The target is a DUF6471 domain-containing protein from Pseudomonadota.

Target sequence: MDWNKEARRVLRFEMKIREIGYKELLKRLNSIDVTNETERSIASKVSRGTFSAAFFLQCMRAMGVSALDVSGDPVTSVKKNE

Starting antibody Fv, numbered sequentially along each chain: VH: EVQLQESGPSLVKPSQTLSLTCSVTGDSITNSDWSWIRKFPGNKLEYMGYISYLGDTYYHPSLKSRISITRDTSKNQYYLQLNSVTTEDTATYYCARGNLDYWGQGTSVTVSS VL: DIVLTQSPATLSVTPGDSVSLSCRASQSIYMLLHWYQQKSHESPRLLIKYANRLLSGIPSRFSGSGSGTDFTLSINSVETEDFGMYFCQQNEGDIYTFGGGTKLEIK

A model of the two together, with the target as the first chain:
């Protein structure tokens, strides 16, 4: 298992299903006072899967993700958030 | 409304370079990612690659040595260049917005002597 | 590469019939599967995104279902304008791939 690829996949999945691109993600991060990023810095981090756990949590909060199923099946997590 | 239009030659000789232009209206090309897709005889679709709204490129590995996607933001156009073509590159070529929700009409390209 | 296998290759029906088209992925793509229609001499048209989200302006007789590896496009009461090619496409991988298509034709 390439865990950097898995981290990238999970973050990208939550972005894809919400149709949130890097420009919108940056805007949302700024709205929760995460102001140390640029569009390019976010894109680079997500593309490589080398982001910190703190950055990941910031992204989840900014996108409104309230729960995440760590079993590796984001579809199951999304369906259970009813 | 976003519209895309492909233009370029319909016939290219083997070993030459295929060059296509996609002209975009109804949106700035700096607002989205932009893709090239081709459809072979027999209805097989192949995603060739894209250029991101930041100008970074991403290519299908089988084409990586021969393909170039570029853009000119002042003309609101982006381009496909495919080097060293063979008859196997004969296809209909489409430009499309990155999430593939808007497509051009397609342009037929034949690679033949 | 993630391979998408569509079946059947051809489906011959009479207008008014209800049909289902299959798309199977070589590995889980979660719900990151999209459906396109392409009629003769036209470009592909996106019908359904993320397995089951019907695009605005697409008739409600179209629907999608499935997740993981098995996906279905359903057309309830086929109309004459529905004949053509149907492709599935995935965007889970770094490289988008398409299925081989199903031709929906008049019997």
């Amino acid at each position: 298992m390439d865990w950097n690829k898995e981290a990238r996949r999970v973050l990208r999945f939550e972005m894809k299903i919400r149709e949130i691109g890097y420009k919108e993600l940056l805007k949302r991060l700024n709205s929760i006072d995460v102001t140390n990023e640029t569009e390019r810095s976010i894109a680079s981090k997500v593309s490589r899967g080398t982001f910190s756990a703190a950055f990941f949590l910031q992204c989840m909060r900014a996108m409104g993700v309230s729960a995440l199923d760590v079993s590796g099946d984001p579809v199951t997590s999304v369906k259970k958030n009813e | 409304e976003v519209q895309l239009q492909e233009s370029g030659p319909s016939l290219v000789k083997p070993s030459q370079t295929l060059s296509l232009t996609c002209s975009v209206t109804g949106d700035s090309i700096t607002n989205s990612d932009w893709s090239w897709i081709r459809k072979f005889p027999g209805n097989k679709l192949e995603y060739m690659g894209y250029i991101s709204y930041l100008g970074d490129t991403y290519y299908h590995p089988s084409l990586k040595s021969r393909i170039s996607i570029t853009r000119d933001t002042s003309k609101n156009q982006y381009y496909l260049q495919l080097n060293s073509v063979t008859t196997e590159d004969t296809a209909t070529y489409y430009c499309a917005r990155g999430n593939l929700d808007y497509w051009g009409q397609g342009t037929s390209v034949t690679v033949s002597s | 590469d993630i391979v998408l296998t569509q079946s059947p290759a051809t489906l011959s029906v009479t207008p008014g019939d209800s049909v289902s088209l299959s798309c199977r992925a070589s590995q889980s793509i979660y719900m990151l599967l999209h459906w396109y229609q392409q009629k003769s001499h036209e470009s592909p048209r996106l019908l359904i995104k993320y397995a089951n989200r019907l695009l605005s302006g697409i008739p409600s007789r179209f629907s999608g279902s499935g997740s993981g590896t098995d996906f279905t496009l359903s057309i309830n009461s086929v109309e004459t304008e529905d004949f053509g090619m149907y492709f599935c496409q995935q965007n889970e991988g770094d490289i988008y791939t398409f299925g081989g298509g199903t031709k929906l034709e008049i019997k």

However plausible they seem, all structures and binding effects here are predictions, not measurements.

## Light 31 and 50

Problem: How does light p.Met31Trp + p.Tyr50Lys stack up against the starting design, the first baseline, in predicted binding?

Solution: Far behind it. In the baseline, light Met31 (CDR-L1) rests on target Phe13, while light Tyr50 (CDR-L2) lies against target Lys16 and Glu19 and hydrogen-bonds to the Lys16 backbone. The mutant cannot be placed reliably. Tryptophan may be too bulky, or lysine a poor substitute for a ring beside target Lys16, but neither effect is isolated.

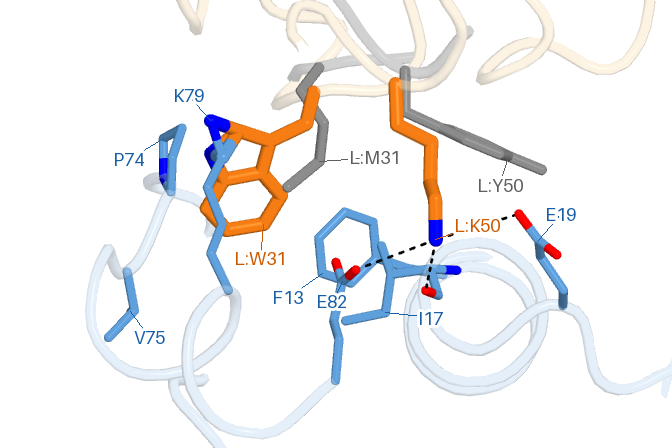
Light p.Met31Trp + p.Tyr50Lys near target Phe13, Ile17 and Glu19, with old side chains gray, new ones orange and target residues blue. Here and below, any dashes link polar atoms that lie close in one sampled model; the text follows the consensus of the predictions, so the two can differ.

## Light 92

Problem: Would light p.Glu92Arg be expected to bind less well than the baseline?

Solution: Yes, less well. Light Glu92 (CDR-L3) lies against target Arg9, so arginine brings like charges together, and repulsion may explain why the pose shifts. Light Arg92 and Gly93 gain backbone hydrogen bonds to target Lys16, and light Leu32 reaches target Ile17. However, light Tyr30 loses its hydrogen bond and packing with target Arg9, and light Met31 leaves target Phe13.

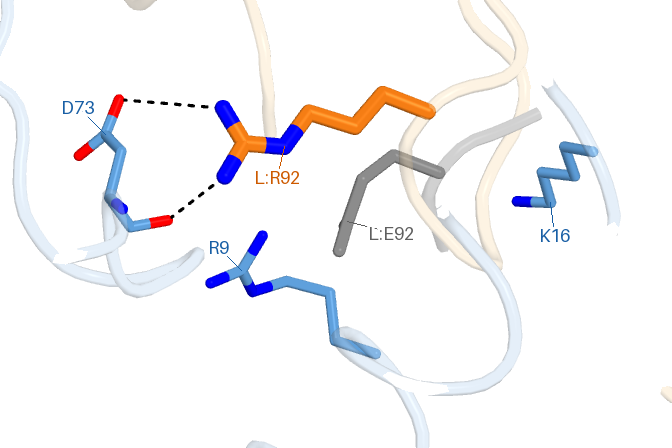
Light p.Glu92Arg with target Arg9, Lys16 and Asp73.

## Light 50 and 91

Problem: Is light p.Tyr50Asp + p.Asn91Phe predicted to bind better or worse than the baseline?

Solution: Much worse. Light Tyr50 and Asn91 (CDR-L3) both hydrogen-bond with target Lys16 in the baseline, and the mutant has no dependable binding pose. Aspartate removes the ring and puts an acid near target Glu19, while phenylalanine adds bulk near target Lys16. Either could be responsible.

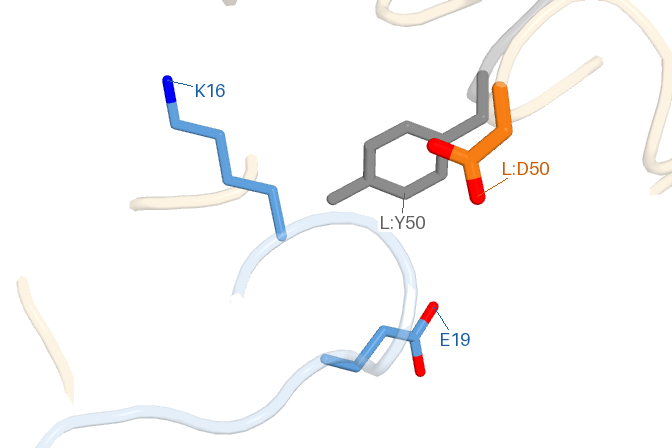
Light p.Tyr50Asp with target Lys16 and Glu19.

## Light 49

Problem: How does light p.Lys49Tyr compare with the baseline in modelled binding?

Solution: It falls far behind. Light Lys49, though a framework residue, forms a salt bridge with target Glu19. Tyrosine cannot supply the positive charge, and the mutant's position on the target is uncertain. The charge pair probably helps anchor the light chain.

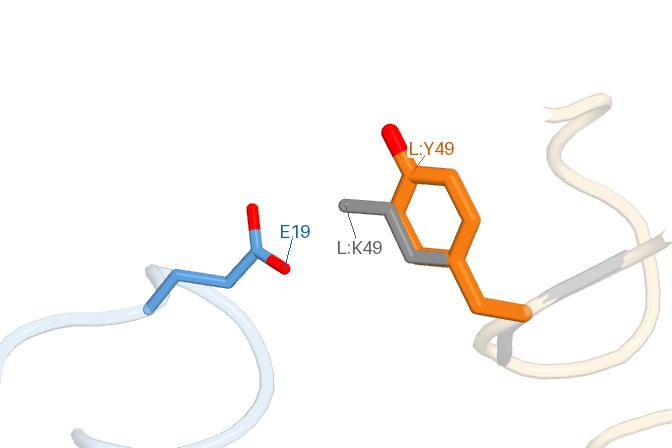
Light p.Lys49Tyr, laid onto the earlier design's pose, with target Glu19.

## Light 91

Problem: Would light p.Asn91Ala be predicted to bind less well than the baseline?

Solution: No, it would bind better, and it becomes the baseline. Light 91 hydrogen-bonds to target Lys16 through its backbone, so alanine keeps the bond. The unchanged contact does not explain the gain. A small side chain may simply fit more easily here.

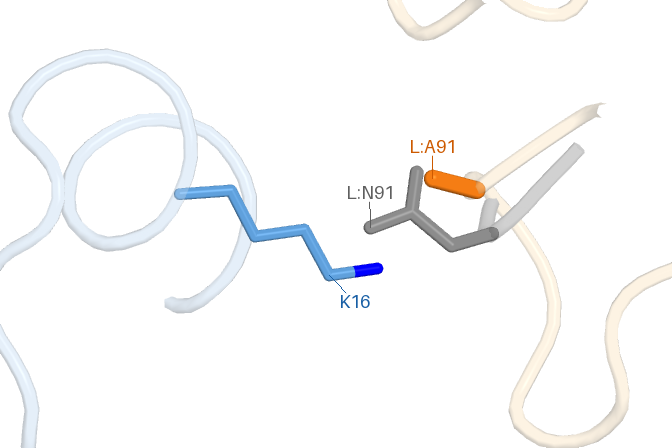
Light p.Asn91Ala with target Lys16.

## Heavy 54

Problem: Would heavy p.Leu54Arg bind better or worse than the baseline, as modelled?

Solution: Far worse. Heavy Leu54 (CDR-H2) packs against target Arg40 and makes a backbone hydrogen bond to it. The new arginine only grazes target Arg40, Ala43 and Ser44. Trading a snug hydrophobic contact for a positive charge beside another arginine is the likely cost.

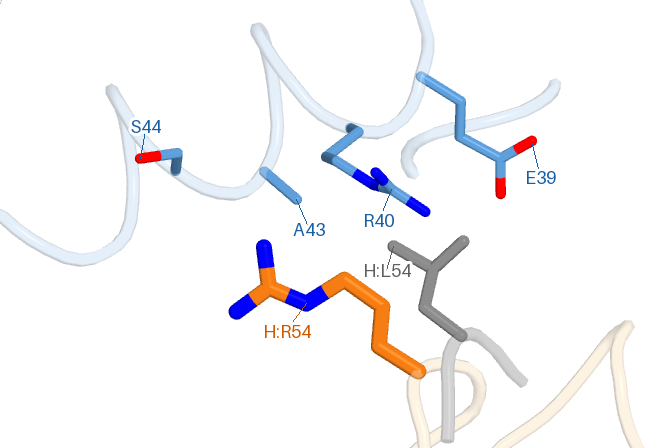
Heavy p.Leu54Arg with target Glu39, Arg40, Ala43 and Ser44.

## Heavy 56

Problem: Where does heavy p.Asp56Tyr stand against the baseline in predicted binding?

Solution: Behind it. The salt bridge from heavy Asp56 (CDR-H2) to target Arg40 gives way to a hydrogen bond from tyrosine. Heavy Leu54 also loses its packing and backbone bond with that arginine, suggesting that the acid helps hold the whole patch together.

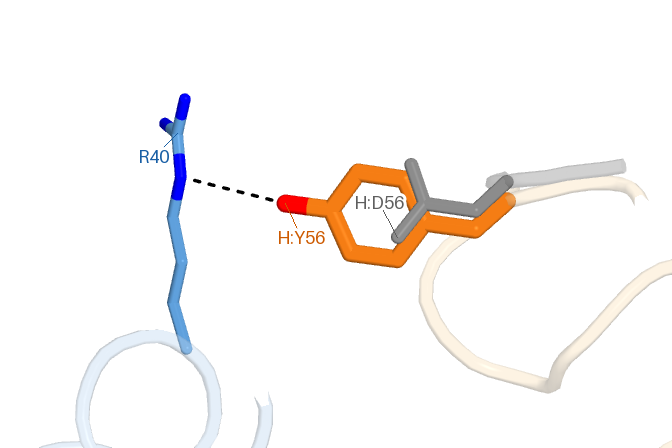
Heavy p.Asp56Tyr with target Arg40.

## Heavy 54 and light 53

Problem: Is heavy p.Leu54Trp + light p.Arg53Lys expected to bind less well than the baseline?

Solution: Yes, less well. Heavy Trp54 spreads over target Tyr22, Arg40 and Ala43 but lacks leucine's backbone bond to Arg40. In CDR-L2, light Arg53 hydrogen-bonds to the backbone of target Ile17, whereas the shorter lysine hardly reaches that residue. The broader packing apparently fails to compensate, though each mutation's share is unknown.

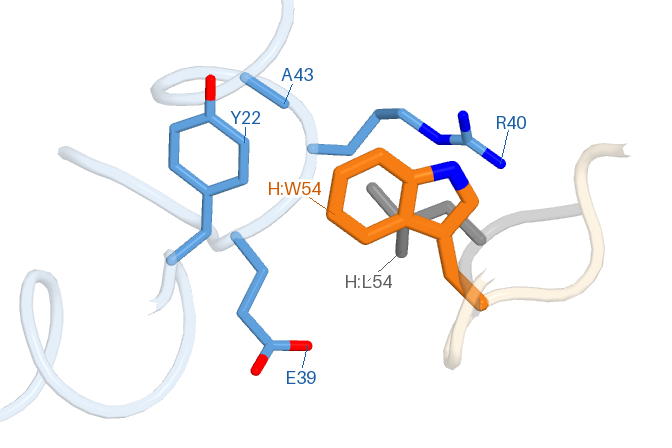
Heavy p.Leu54Trp with target Tyr22, Glu39, Arg40 and Ala43.

## Heavy 54 again

Problem: Does the prediction have heavy p.Leu54Ala binding better or worse than the baseline?

Solution: Worse. Unlike leucine, alanine keeps no lasting contact with the target, and the salt bridge from heavy Asp56 to target Arg40 disappears too. Leucine may steady that arginine for its acidic partner.

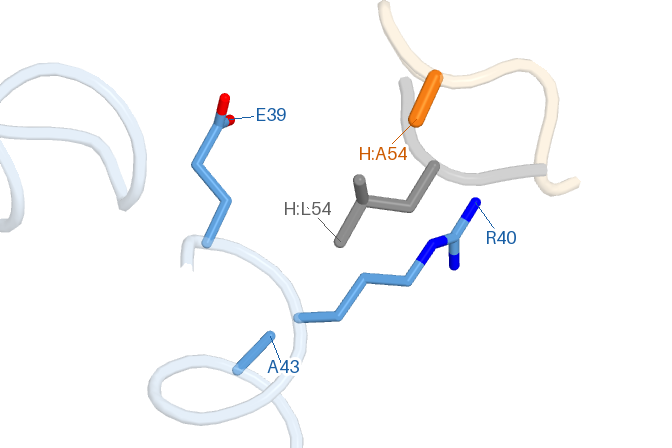
Heavy p.Leu54Ala with target Glu39, Arg40 and Ala43.

## Valine at heavy 54

Problem: How does heavy p.Leu54Val measure up to the baseline in computed binding?

Solution: It trails. Valine still packs against target Arg40, but the backbone hydrogen bond is gone. Hydrophobicity alone seems insufficient: considering the other replacements too, leucine's length and shape probably matter. It stays in the baseline.

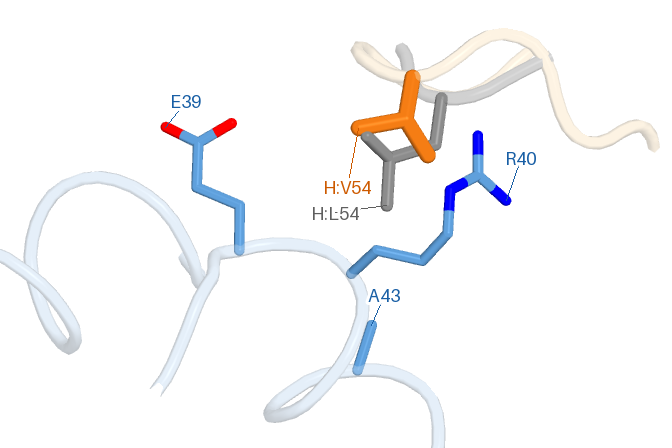
Heavy p.Leu54Val with target Glu39, Arg40 and Ala43.

## Heavy 53

Problem: Would heavy p.Tyr53Asp be expected to bind less well than the baseline?

Solution: No, better, and it joins light p.Asn91Ala in the baseline. Heavy Tyr53 (CDR-H2), which contacts target Glu39 in the starting design, rests on target Tyr22 just before this mutation. Aspartate gives up that packing and sits near the like-charged Glu39, which would ordinarily be unfavorable. However, heavy Thr30 (CDR-H1) gains a backbone hydrogen bond to target Lys23. Removing the ring may let the neighboring loop settle closer.

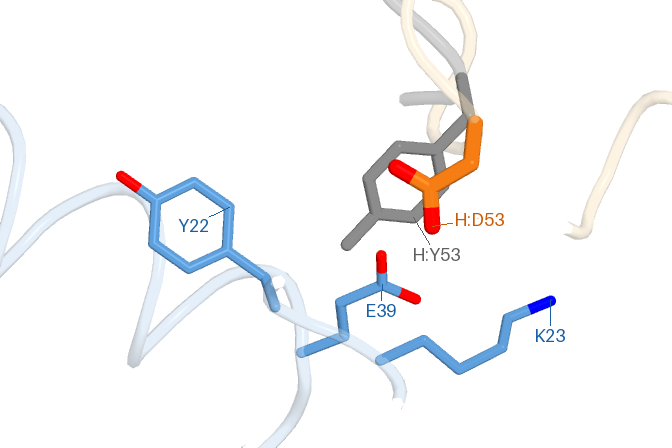
Heavy p.Tyr53Asp with target Tyr22, Lys23 and Glu39.

## Light 49 again

Problem: Is light p.Lys49Tyr predicted to bind better or worse than this updated baseline?

Solution: Far worse. The mutation again removes the salt bridge to target Glu19, and no reliable pose emerges. The improvements elsewhere do not appear to make lysine dispensable.

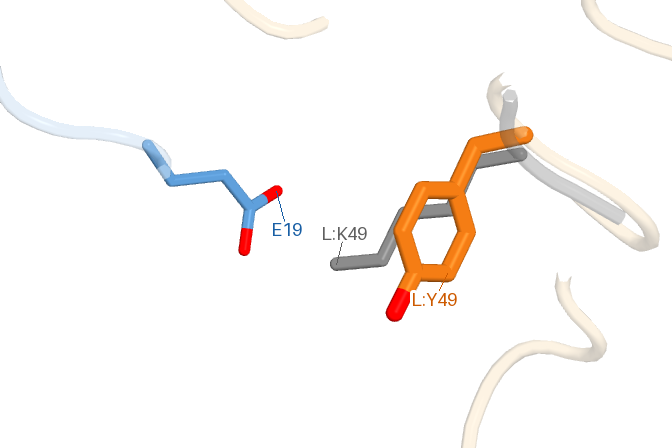
Light p.Lys49Tyr, superimposed on the earlier design's pose, with target Glu19.

## Light 92 again

Problem: How does light p.Glu92Arg stack up against the current baseline in predicted binding?

Solution: Behind it. Light Glu92 now makes a backbone hydrogen bond to target Lys16, which arginine preserves. The recurring feature is a positive charge close to target Arg9, making repulsion the likeliest explanation in both backgrounds.

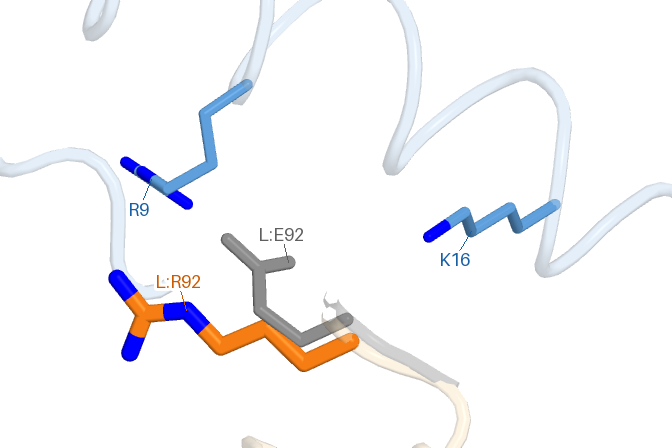
Light p.Glu92Arg with target Arg9 and Lys16.

## Histidine at light 49

Problem: Would light p.Lys49His bind less well than the baseline, as modelled?

Solution: Yes, although the drop is smaller than with tyrosine. Histidine hydrogen-bonds to target Glu19 in place of lysine's salt bridge. Being shorter and mostly uncharged at neutral pH, it seems only a partial substitute.

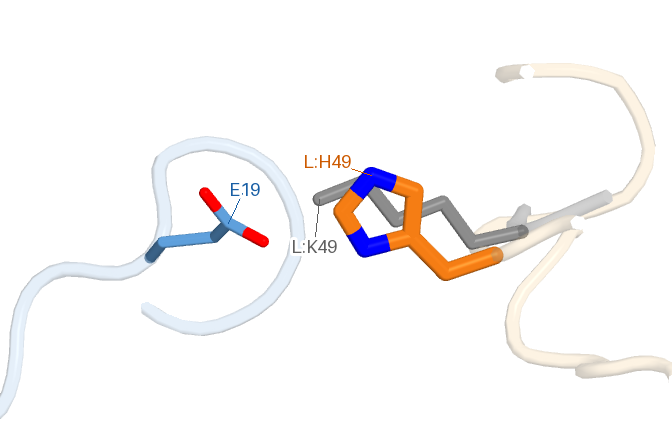
Light p.Lys49His with target Glu19.

## Light 31 and 93

Problem: Would light p.Met31Leu + p.Gly93Asp be expected to bind better or worse than the baseline?

Solution: Better, and both mutations are kept. Light Leu31 retains methionine's contact with target Phe13 and also reaches target Val75. In CDR-L3, light Gly93 only brushes target Lys16, and Asp93 has no persistent target contact, but neighboring light Asp94 gains a salt bridge to Lys16. Heavy Leu54 loses its backbone bond to target Arg40, so that bond is apparently not essential. Fuller hydrophobic packing, the new charge pair or both may explain the gain, and neither mutation can be credited alone.

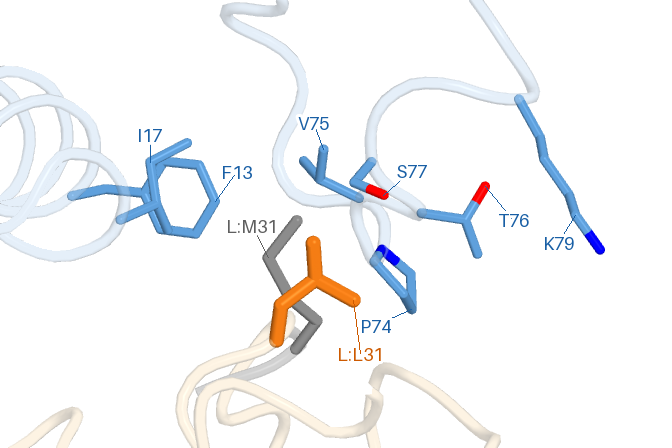
Light p.Met31Leu with target Phe13, Ile17, Pro74 and Val75.

## What the target wants

The best design carries heavy p.Tyr53Asp and light p.Met31Leu + p.Asn91Ala + p.Gly93Asp. It is predicted to bind far better than the starting design, with a confidently modelled interface.

Final sequence: VH: EVQLQESGPSLVKPSQTLSLTCSVTGDSITNSDWSWIRKFPGNKLEYMGYISDLGDTYYHPSLKSRISITRDTSKNQYYLQLNSVTTEDTATYYCARGNLDYWGQGTSVTVSS VL: DIVLTQSPATLSVTPGDSVSLSCRASQSIYLLLHWYQQKSHESPRLLIKYANRLLSGIPSRFSGSGSGTDFTLSINSVETEDFGMYFCQQAEDDIYTFGGGTKLEIK

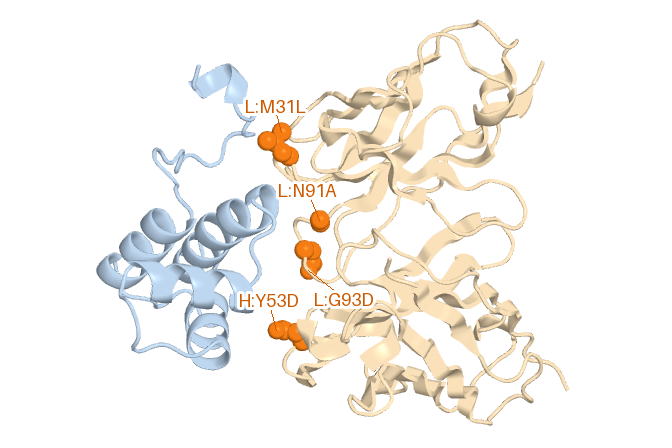
The whole final complex, with the target pale blue, the binder pale orange and side chains that differ from the start as orange spheres.

On the light chain, the predictions favor matching the target's charges: Lys49 for target Glu19, Asp94 for target Arg8, Arg12 and Lys16, and glutamate over arginine at 92, near target Arg9. Light Tyr30, Leu31 and Leu32 provide aromatic and aliphatic cover for target Phe13. Light Tyr50 and Arg53 hydrogen-bond to the backbone of target Lys16 and Ile17, respectively, though neither is tested alone. Light 91 bonds to target Lys16 through its backbone and does well as a small alanine.

On the heavy chain, the predictions favor Leu54 and an acidic Asp56 around target Arg40. They prefer aspartate to tyrosine at 53, possibly because heavy Thr30 can then reach target Lys23.

They disfavor arginine at heavy 54 or light 92, beside the target's own arginines, as well as shortening heavy Leu54 or trading the salt bridges at light 49 and heavy 56 for neutral rings.